Engineer: The target is a C_GCAxxG_C_C family protein from Faecalibaculum: MSLVEYGEKYYREGGYNCAESVLHAANEYYGLGLHEHDMRCMAGFGGGMFVGSVCGTLVGAQAALSAMIIEVKAHDQMEEIRPASQRLHRNFRNAYNAVECKDIKKDWHTKELKCWKTVEQACRVLEQTVNELELPQAA

The starting antibody Fv is: VH: EVQLVQSGAEVKKPGESLKISCKGSGYSSTYLYIGWVRQMPGKGLEWMGIILFKNSRTRYSPSFQGQVTISADKSITTAYLQWSSLKASDTAMYYCARRTLALTFDYWGQGTLVTVSS VL: DIVMTQTPLSSPVTLGQPASISCRSSQSLAYANGIADLSWLQQRPGQPPRLLIYDNSNRASGVPDRFSGSGAGTDFTLKISRVEAEDVGVYYCMQYLQKPYTFGGGTKVEIK

Backbone model:
Amino acid sequence: MSLVEYGEKYYREGGYNCAESVLHAANEYYGLGLHEHDMRCMAGFGGGMFVGSVCGTLVGAQAALSAMIIEVKAHDQMEEIRPASQRLHRNFRNAYNAVECKDIKKDWHTKELKCWKTVEQACRVLEQTVNELELPQAA
Amino acid sequence: EVQLVQSGAEVKKPGESLKISCKGSGYSSTYLYIGWVRQMPGKGLEWMGIILFKNSRTRYSPSFQGQVTISADKSITTAYLQWSSLKASDTAMYYCARRTLALTFDYWGQGTLVTVSS
Amino acid sequence: DIVMTQTPLSSPVTLGQPASISCRSSQSLAYANGIADLSWLQQRPGQPPRLLIYDNSNRASGVPDRFSGSGAGTDFTLKISRVEAEDVGVYYCMQYLQKPYTFGGGTKVEIK
Repeated sequence: MSLVEYGEKYYREGGYNCAESVLHAANEYYGLGLHEHDMRCMAGFGGGMFVGSVCGTLVGAQAALSAMIIEVKAHDQMEEIRPASQRLHRNFRNAYNAVECKDIKKDWHTKELKCWKTVEQACRVLEQTVNELELPQAA
Repeated sequence: EVQLVQSGAEVKKPGESLKISCKGSGYSSTYLYIGWVRQMPGKGLEWMGIILFKNSRTRYSPSFQGQVTISADKSITTAYLQWSSLKASDTAMYYCARRTLALTFDYWGQGTLVTVSS
Repeated sequence: DIVMTQTPLSSPVTLGQPASISCRSSQSLAYANGIADLSWLQQRPGQPPRLLIYDNSNRASGVPDRFSGSGAGTDFTLKISRVEAEDVGVYYCMQYLQKPYTFGGGTKVEIK
């Protein structure tokens, strides 16, 4: 299954919110080794933290990227996490022309699909970023 | 301070093998990539390929795929560029360069001149 | 492959005067806000290349502020506001949007 197909599994079939769906999809696709309990920290990032702030899919993608890169803490790996996060953010902004949930919903939310198109595109943005960085993938 | 120190100049005959090295120091990054760049005499720069030390994953420019081998020894922070059978057309300056997840080459080695004469 | 075309081939410049070097890519390298997967390198005579500018407009550590990068889409420019004797050398653009990474053909800056 592709990353996007896992995103569909968790968002449309599993009933997870946008942040949870992206992290769960990435966890399965890339073999991140996160447990169900660990990923519950994404729950509060849906709906732009329920106030239309930063898009939950961006937060979920960033969490996945951090899990791929960081061994102990960010301060040990600033030469990795800083440019990787900046590239994710740039690719996300290029795809949506925005980063906040309230602005993205204007073009990407529908009554029928809710935020599915946002989750789909965020999975593509995450995969694009991982490929551009040439991050090692789990077997 | 980041430094890349390359092995010394080489004078070889066609058909001989060669392995040149690039030893890094002054950084502790887990995601260290070393790229190799060729500069033929009086010519510009050509990207040959790149290696990630963490898992020795390599990518080659199509022009160099099958022509050279890029490898690394993580324990001594050293990357290698290797030919099994040199050609006169391999005469060039060879640079190694560091790439982090910023994707561009921020530090360069001093170069290794390889001369292959018939 | 992305083809990088530099102009001019040679740029003789009077000391203290500006120099401008152009690089054109065969496809867009740009993000929004002037960011692009494009760097500029300097190669002084007998020396290895040195990173000057990355992401189109960011100066690398230790690079004097007389060097600036700009451009968008497929057209990029390196400017040296006041050329000094130490700026003699060959300047290359490089794209890192996709592999293989490719360089422009180089522009020689020299004092006339």

Analyst: All structures and binding outcomes here are computer predictions, not measurements.

Engineer: Numbering each chain sequentially, heavy Asn55 grazes target Pro136. True or false: heavy Asn55Asp strengthens predicted binding.

Analyst: True, and this variant becomes the current lead. Asp55 still only grazes Pro136, but heavy Arg57 gains a hydrogen bond to target Leu135's backbone, so the benefit may be indirect.

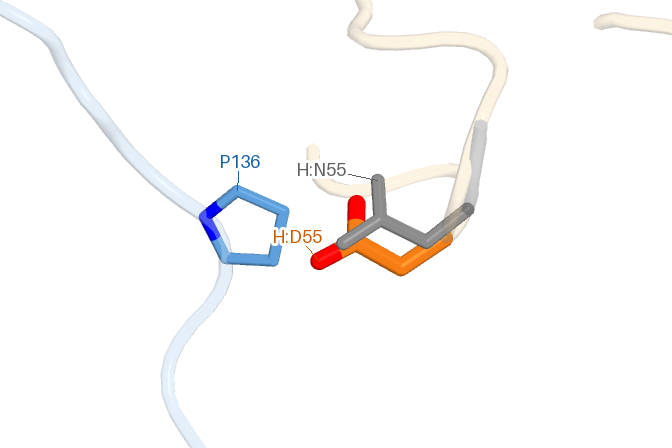
Heavy Asn55Asp near target Pro136, with the old side chain gray, the new orange and target residues blue. The close-ups each come from a single predicted structure, whose polar contacts are dashed; the text goes by what most predictions agree on, which may be fewer bonds.

Engineer: Heavy Tyr31 hydrogen-bonds to target Met68's backbone and contacts Ile69, Glu80, Leu135 and Pro136; heavy Leu103 rests against target Arg87 and Leu133. Does Tyr31Leu with Leu103Gly affect binding?

Analyst: It seems to: predicted binding weakens. Leu31 keeps only Pro136, and Gly103 loses steady contact. Less buried surface is a plausible cause, though neither edit can be blamed alone.

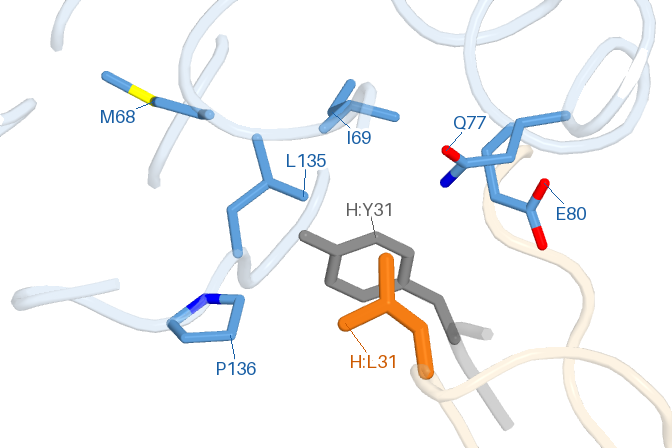
Heavy Tyr31Leu near target Met68, Ile69, Glu80 and Pro136.

Engineer: Heavy Leu103Arg replaces that same leucine. Which binds more tightly, this variant or the current lead?

Analyst: The lead, by a wide predicted margin. The variant cannot be placed reliably; a positive charge beside target Arg87 may be repelled.

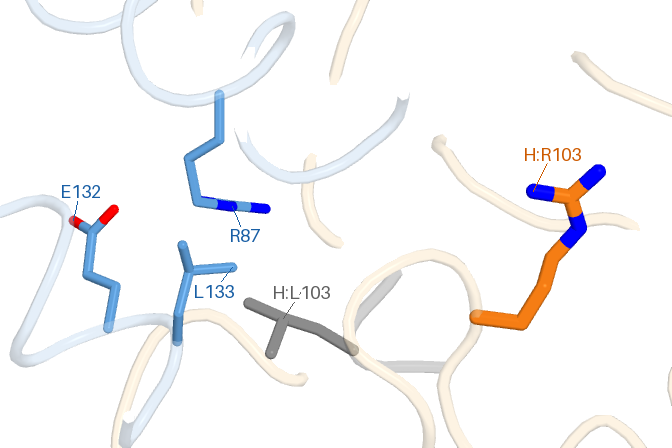
Heavy Leu103Arg overlaid on the earlier pose, near target Arg87 and Leu133.

Engineer: Heavy Arg57 touches target Glu134 and bonds to Leu135's backbone; heavy Ala102 touches target Pro83. Should Arg57Lys with Ala102Ser keep, gain or lose binding?

Analyst: It is expected to keep it, and the lead stands. Ser102 retains Pro83 while Lys57 disengages, suggesting Arg57's contacts are dispensable here.

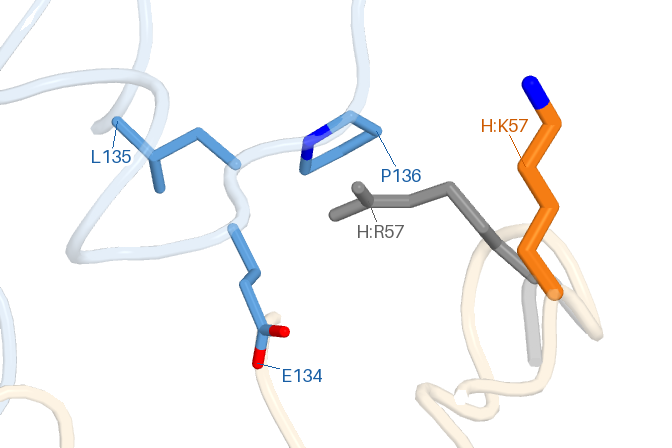
Heavy Arg57Lys near target Glu134, Leu135 and Pro136.

Engineer: Light Tyr31 hydrogen-bonds to target Arg87 and lies against Arg90 and Asn94; light Ile35 also meets Arg90. I need something at least as good as the lead. Does Tyr31Gln with Ile35Val qualify?

Analyst: Yes, it roughly matches the lead in prediction, without replacing it. Gln31 keeps Arg90 and hydrogen-bonds to Asn94, perhaps offsetting the shorter Val35's fainter contact with Arg90.

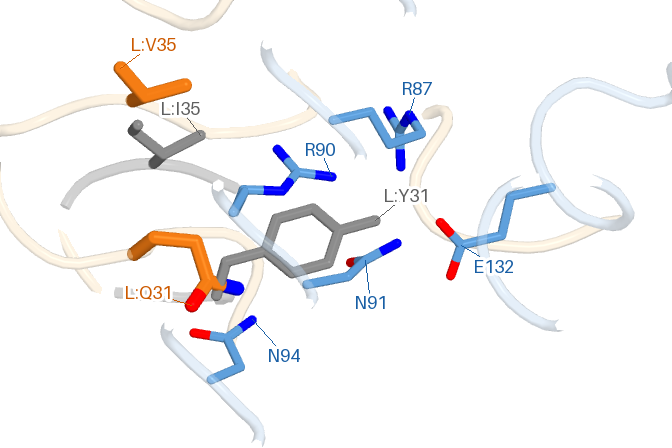
Light Tyr31Gln and Ile35Val near target Arg87, Arg90 and Asn94.

Engineer: Light Asp55 and Tyr96 brush target Arg90 and Arg87, respectively. True or false: Asp55Met with Tyr96Trp strengthens binding.

Analyst: False; predicted binding gets far weaker, with no dependable pose to interpret. Removing an acid or adding bulk near those arginines could be responsible.

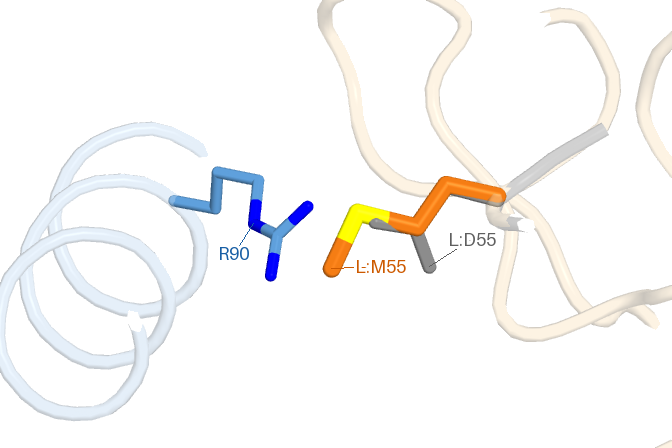
Light Asp55Met near target Arg90.

Engineer: Heavy Ser29 hydrogen-bonds to target Glu80, which heavy Tyr31 also touches. Tell me whether Ser29Gly with Tyr31Leu affects binding.

Analyst: It seems to: predicted binding improves greatly, making this the current lead. Gly29 gives up that bond, but Leu31 bonds to Glu80 through its backbone and nestles against target Ile69, Glu80 and Pro136. Glycine may let the loop seat leucine better than in the earlier round, though neither edit is isolated.

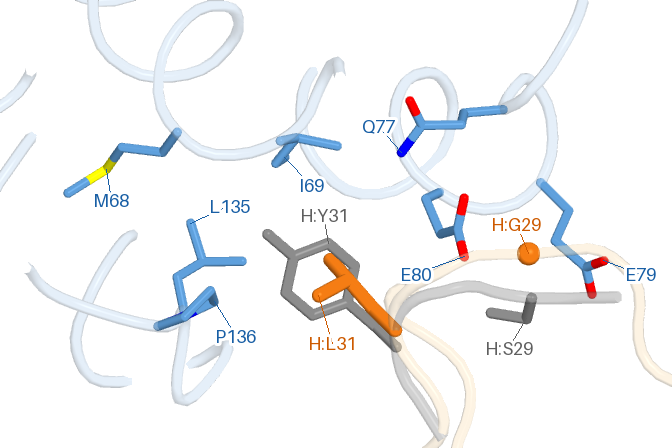
Heavy Ser29Gly and Tyr31Leu near target Ile69, Glu80 and Pro136.

Engineer: Heavy Tyr33 hydrogen-bonds to the backbone of target Leu133 and Glu134; light Asp55 now forms a salt bridge with target Arg90. Which binds more tightly, Tyr33Trp with Asp55Lys, or the lead?

Analyst: The lead is predicted to, by far. Trp33 touches Glu134 without either backbone bond, and Lys55 trades the bridge for a hydrogen bond to target Gln86. Either loss could matter.

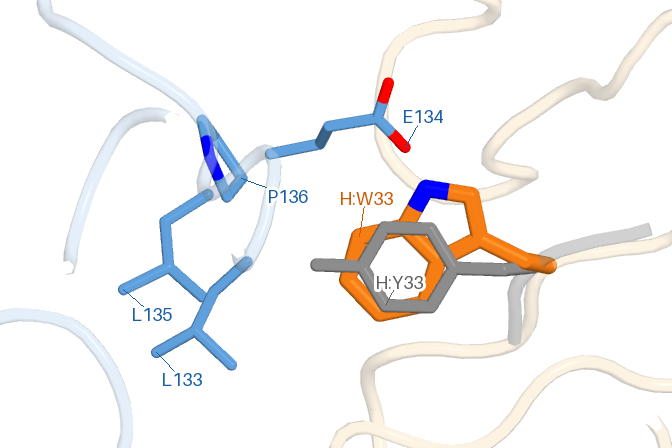
Heavy Tyr33Trp near target Leu133 and Glu134.

Engineer: Light Ile35 leans on target Arg90; light Tyr101 skims target Glu132 and Glu134. Should Ile35Tyr with Tyr101Ser keep, gain or lose binding?

Analyst: It is expected to lose binding. Tyr35 retains Arg90, but Ser101 has no steady contact, light Lys99 loses its salt bridge to Glu134, and heavy Lys54 and Asp55 leave target Pro136. Tyr101 may support neighboring contacts.

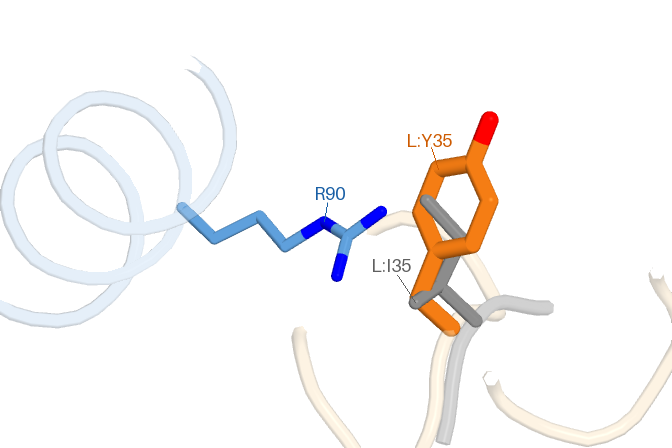
Light Ile35Tyr near target Arg90.

Engineer: Heavy Leu31 meets target Ile69, Glu80 and Pro136; light Asp55 pairs with target Arg90. Does Leu31Met with Asp55Glu at least equal the lead?

Analyst: No, its predicted binding falls short. Both new residues keep the same partners, so the contacts don't explain the drop.

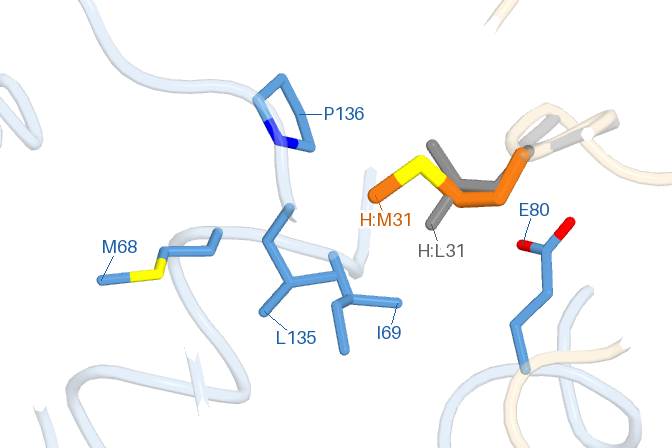
Heavy Leu31Met near target Ile69, Glu80 and Pro136.

Engineer: Heavy Arg98 forms a salt bridge with target Glu79; heavy Ala102 now just brushes target Pro83 and Arg87. True or false: Arg98His with Ala102Met strengthens binding.

Analyst: False; modelled binding weakens sharply. Met102 presses against Pro83, but His98 loses Glu79, heavy Arg59 loses its bridge to target Glu134, and light Ile35 leaves target Arg90. Lost charge pairing, crowding or both may be responsible.

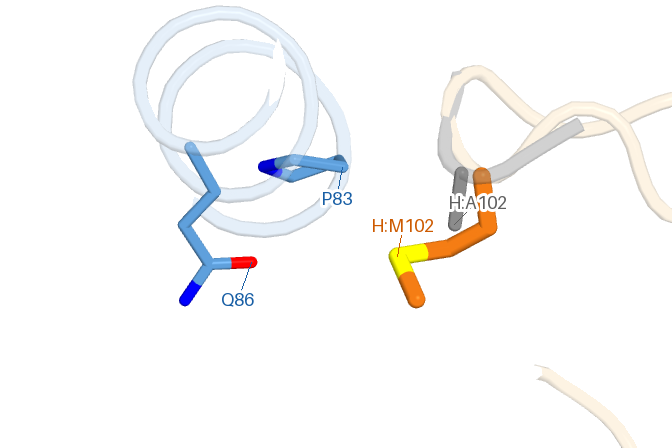
Heavy Ala102Met near target Pro83 and Gln86.

Engineer: Heavy Thr58 has no lasting target contact, and light Leu97 grazes target Glu132. Does Thr58Ala with Leu97Arg affect binding?

Analyst: It seems to: predicted binding improves, and both edits join the lead. Arg97 only skims target Asn94 and Glu132, while heavy Arg59 swaps its bridge with target Glu134 for packing and a backbone hydrogen bond. Attraction to this acidic stretch might help, but the contacts leave the cause unclear.

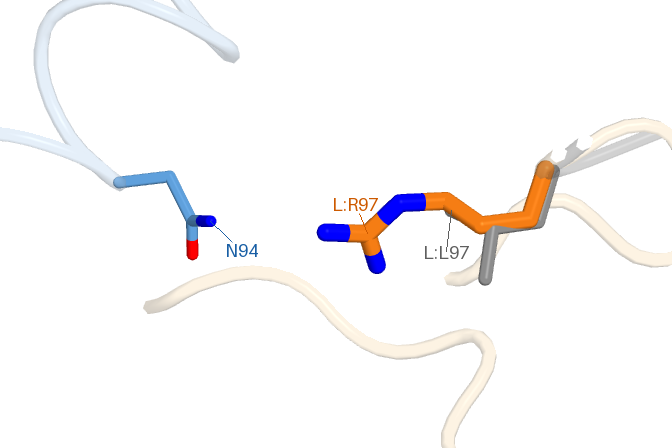
Light Leu97Arg near target Asn94.

Engineer: Heavy Ala102 still brushes target Pro83 and Arg87. Which binds more tightly, Ala102Ser alone or the lead?

Analyst: Neither; their predictions look equivalent, so alanine stays. Serine makes the same faint contacts, probably because it is also small.

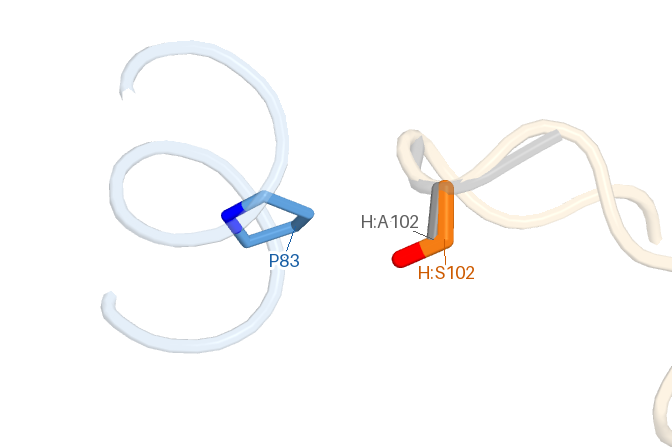
Heavy Ala102Ser near target Pro83.

Engineer: Heavy Arg99 bonds to target Leu133's backbone and forms a salt bridge with Glu134. Should Arg99Trp keep, gain or lose binding?

Analyst: It is expected to lose binding. Trp99 lies against both residues, but packing apparently cannot replace the hydrogen bond and charge pair.

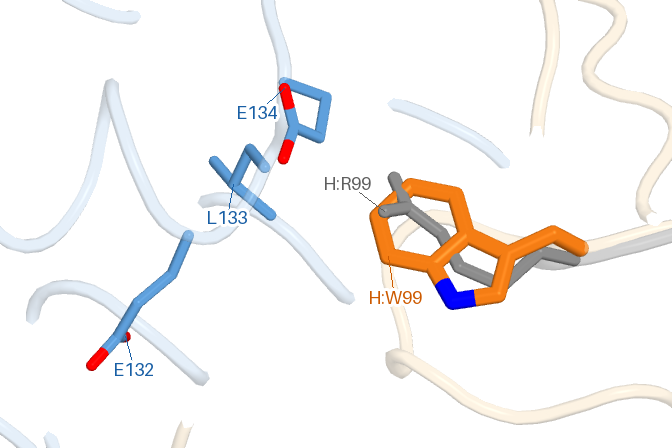
Heavy Arg99Trp near target Glu132, Leu133 and Glu134.

Engineer: Which design ranks best overall?

Analyst: The one carrying heavy Ser29Gly, Tyr31Leu, Asn55Asp and Thr58Ala with light Leu97Arg, predicted to bind far better than the start: VH: EVQLVQSGAEVKKPGESLKISCKGSGYSGTLLYIGWVRQMPGKGLEWMGIILFKDSRARYSPSFQGQVTISADKSITTAYLQWSSLKASDTAMYYCARRTLALTFDYWGQGTLVTVSS VL: DIVMTQTPLSSPVTLGQPASISCRSSQSLAYANGIADLSWLQQRPGQPPRLLIYDNSNRASGVPDRFSGSGAGTDFTLKISRVEAEDVGVYYCMQYRQKPYTFGGGTKVEIK

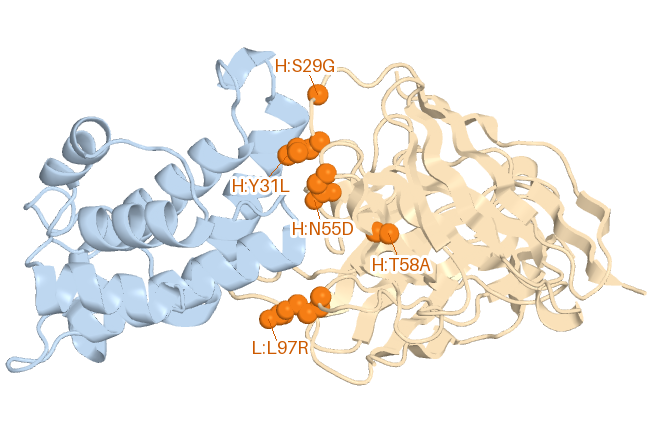
The final complex, with target pale blue, binder pale orange and changed side chains as orange spheres.

Engineer: What does this target want from a binder?

Analyst: The predictions favor complementary charges: heavy Arg98 facing target Glu79, heavy Arg99 and light Lys99 facing target Glu134, and light Asp37 and Asp55 at the target's Arg87 and Arg90 patch. They favor heavy Tyr33 for backbone hydrogen bonds, and leucines for packing: heavy Leu31, paired with Gly29, against target Ile69 and Pro136, and heavy Leu101 and Leu103 around target Leu133. Aspartate is preferred to asparagine at heavy 55, while heavy 102 accepts alanine or serine.

They argue against arginine at heavy 103 and tryptophan at heavy 99. Less certainly, because those edits come in pairs, they discourage removing the charge at heavy 98 or light 55, or replacing heavy Tyr33 or light Tyr101.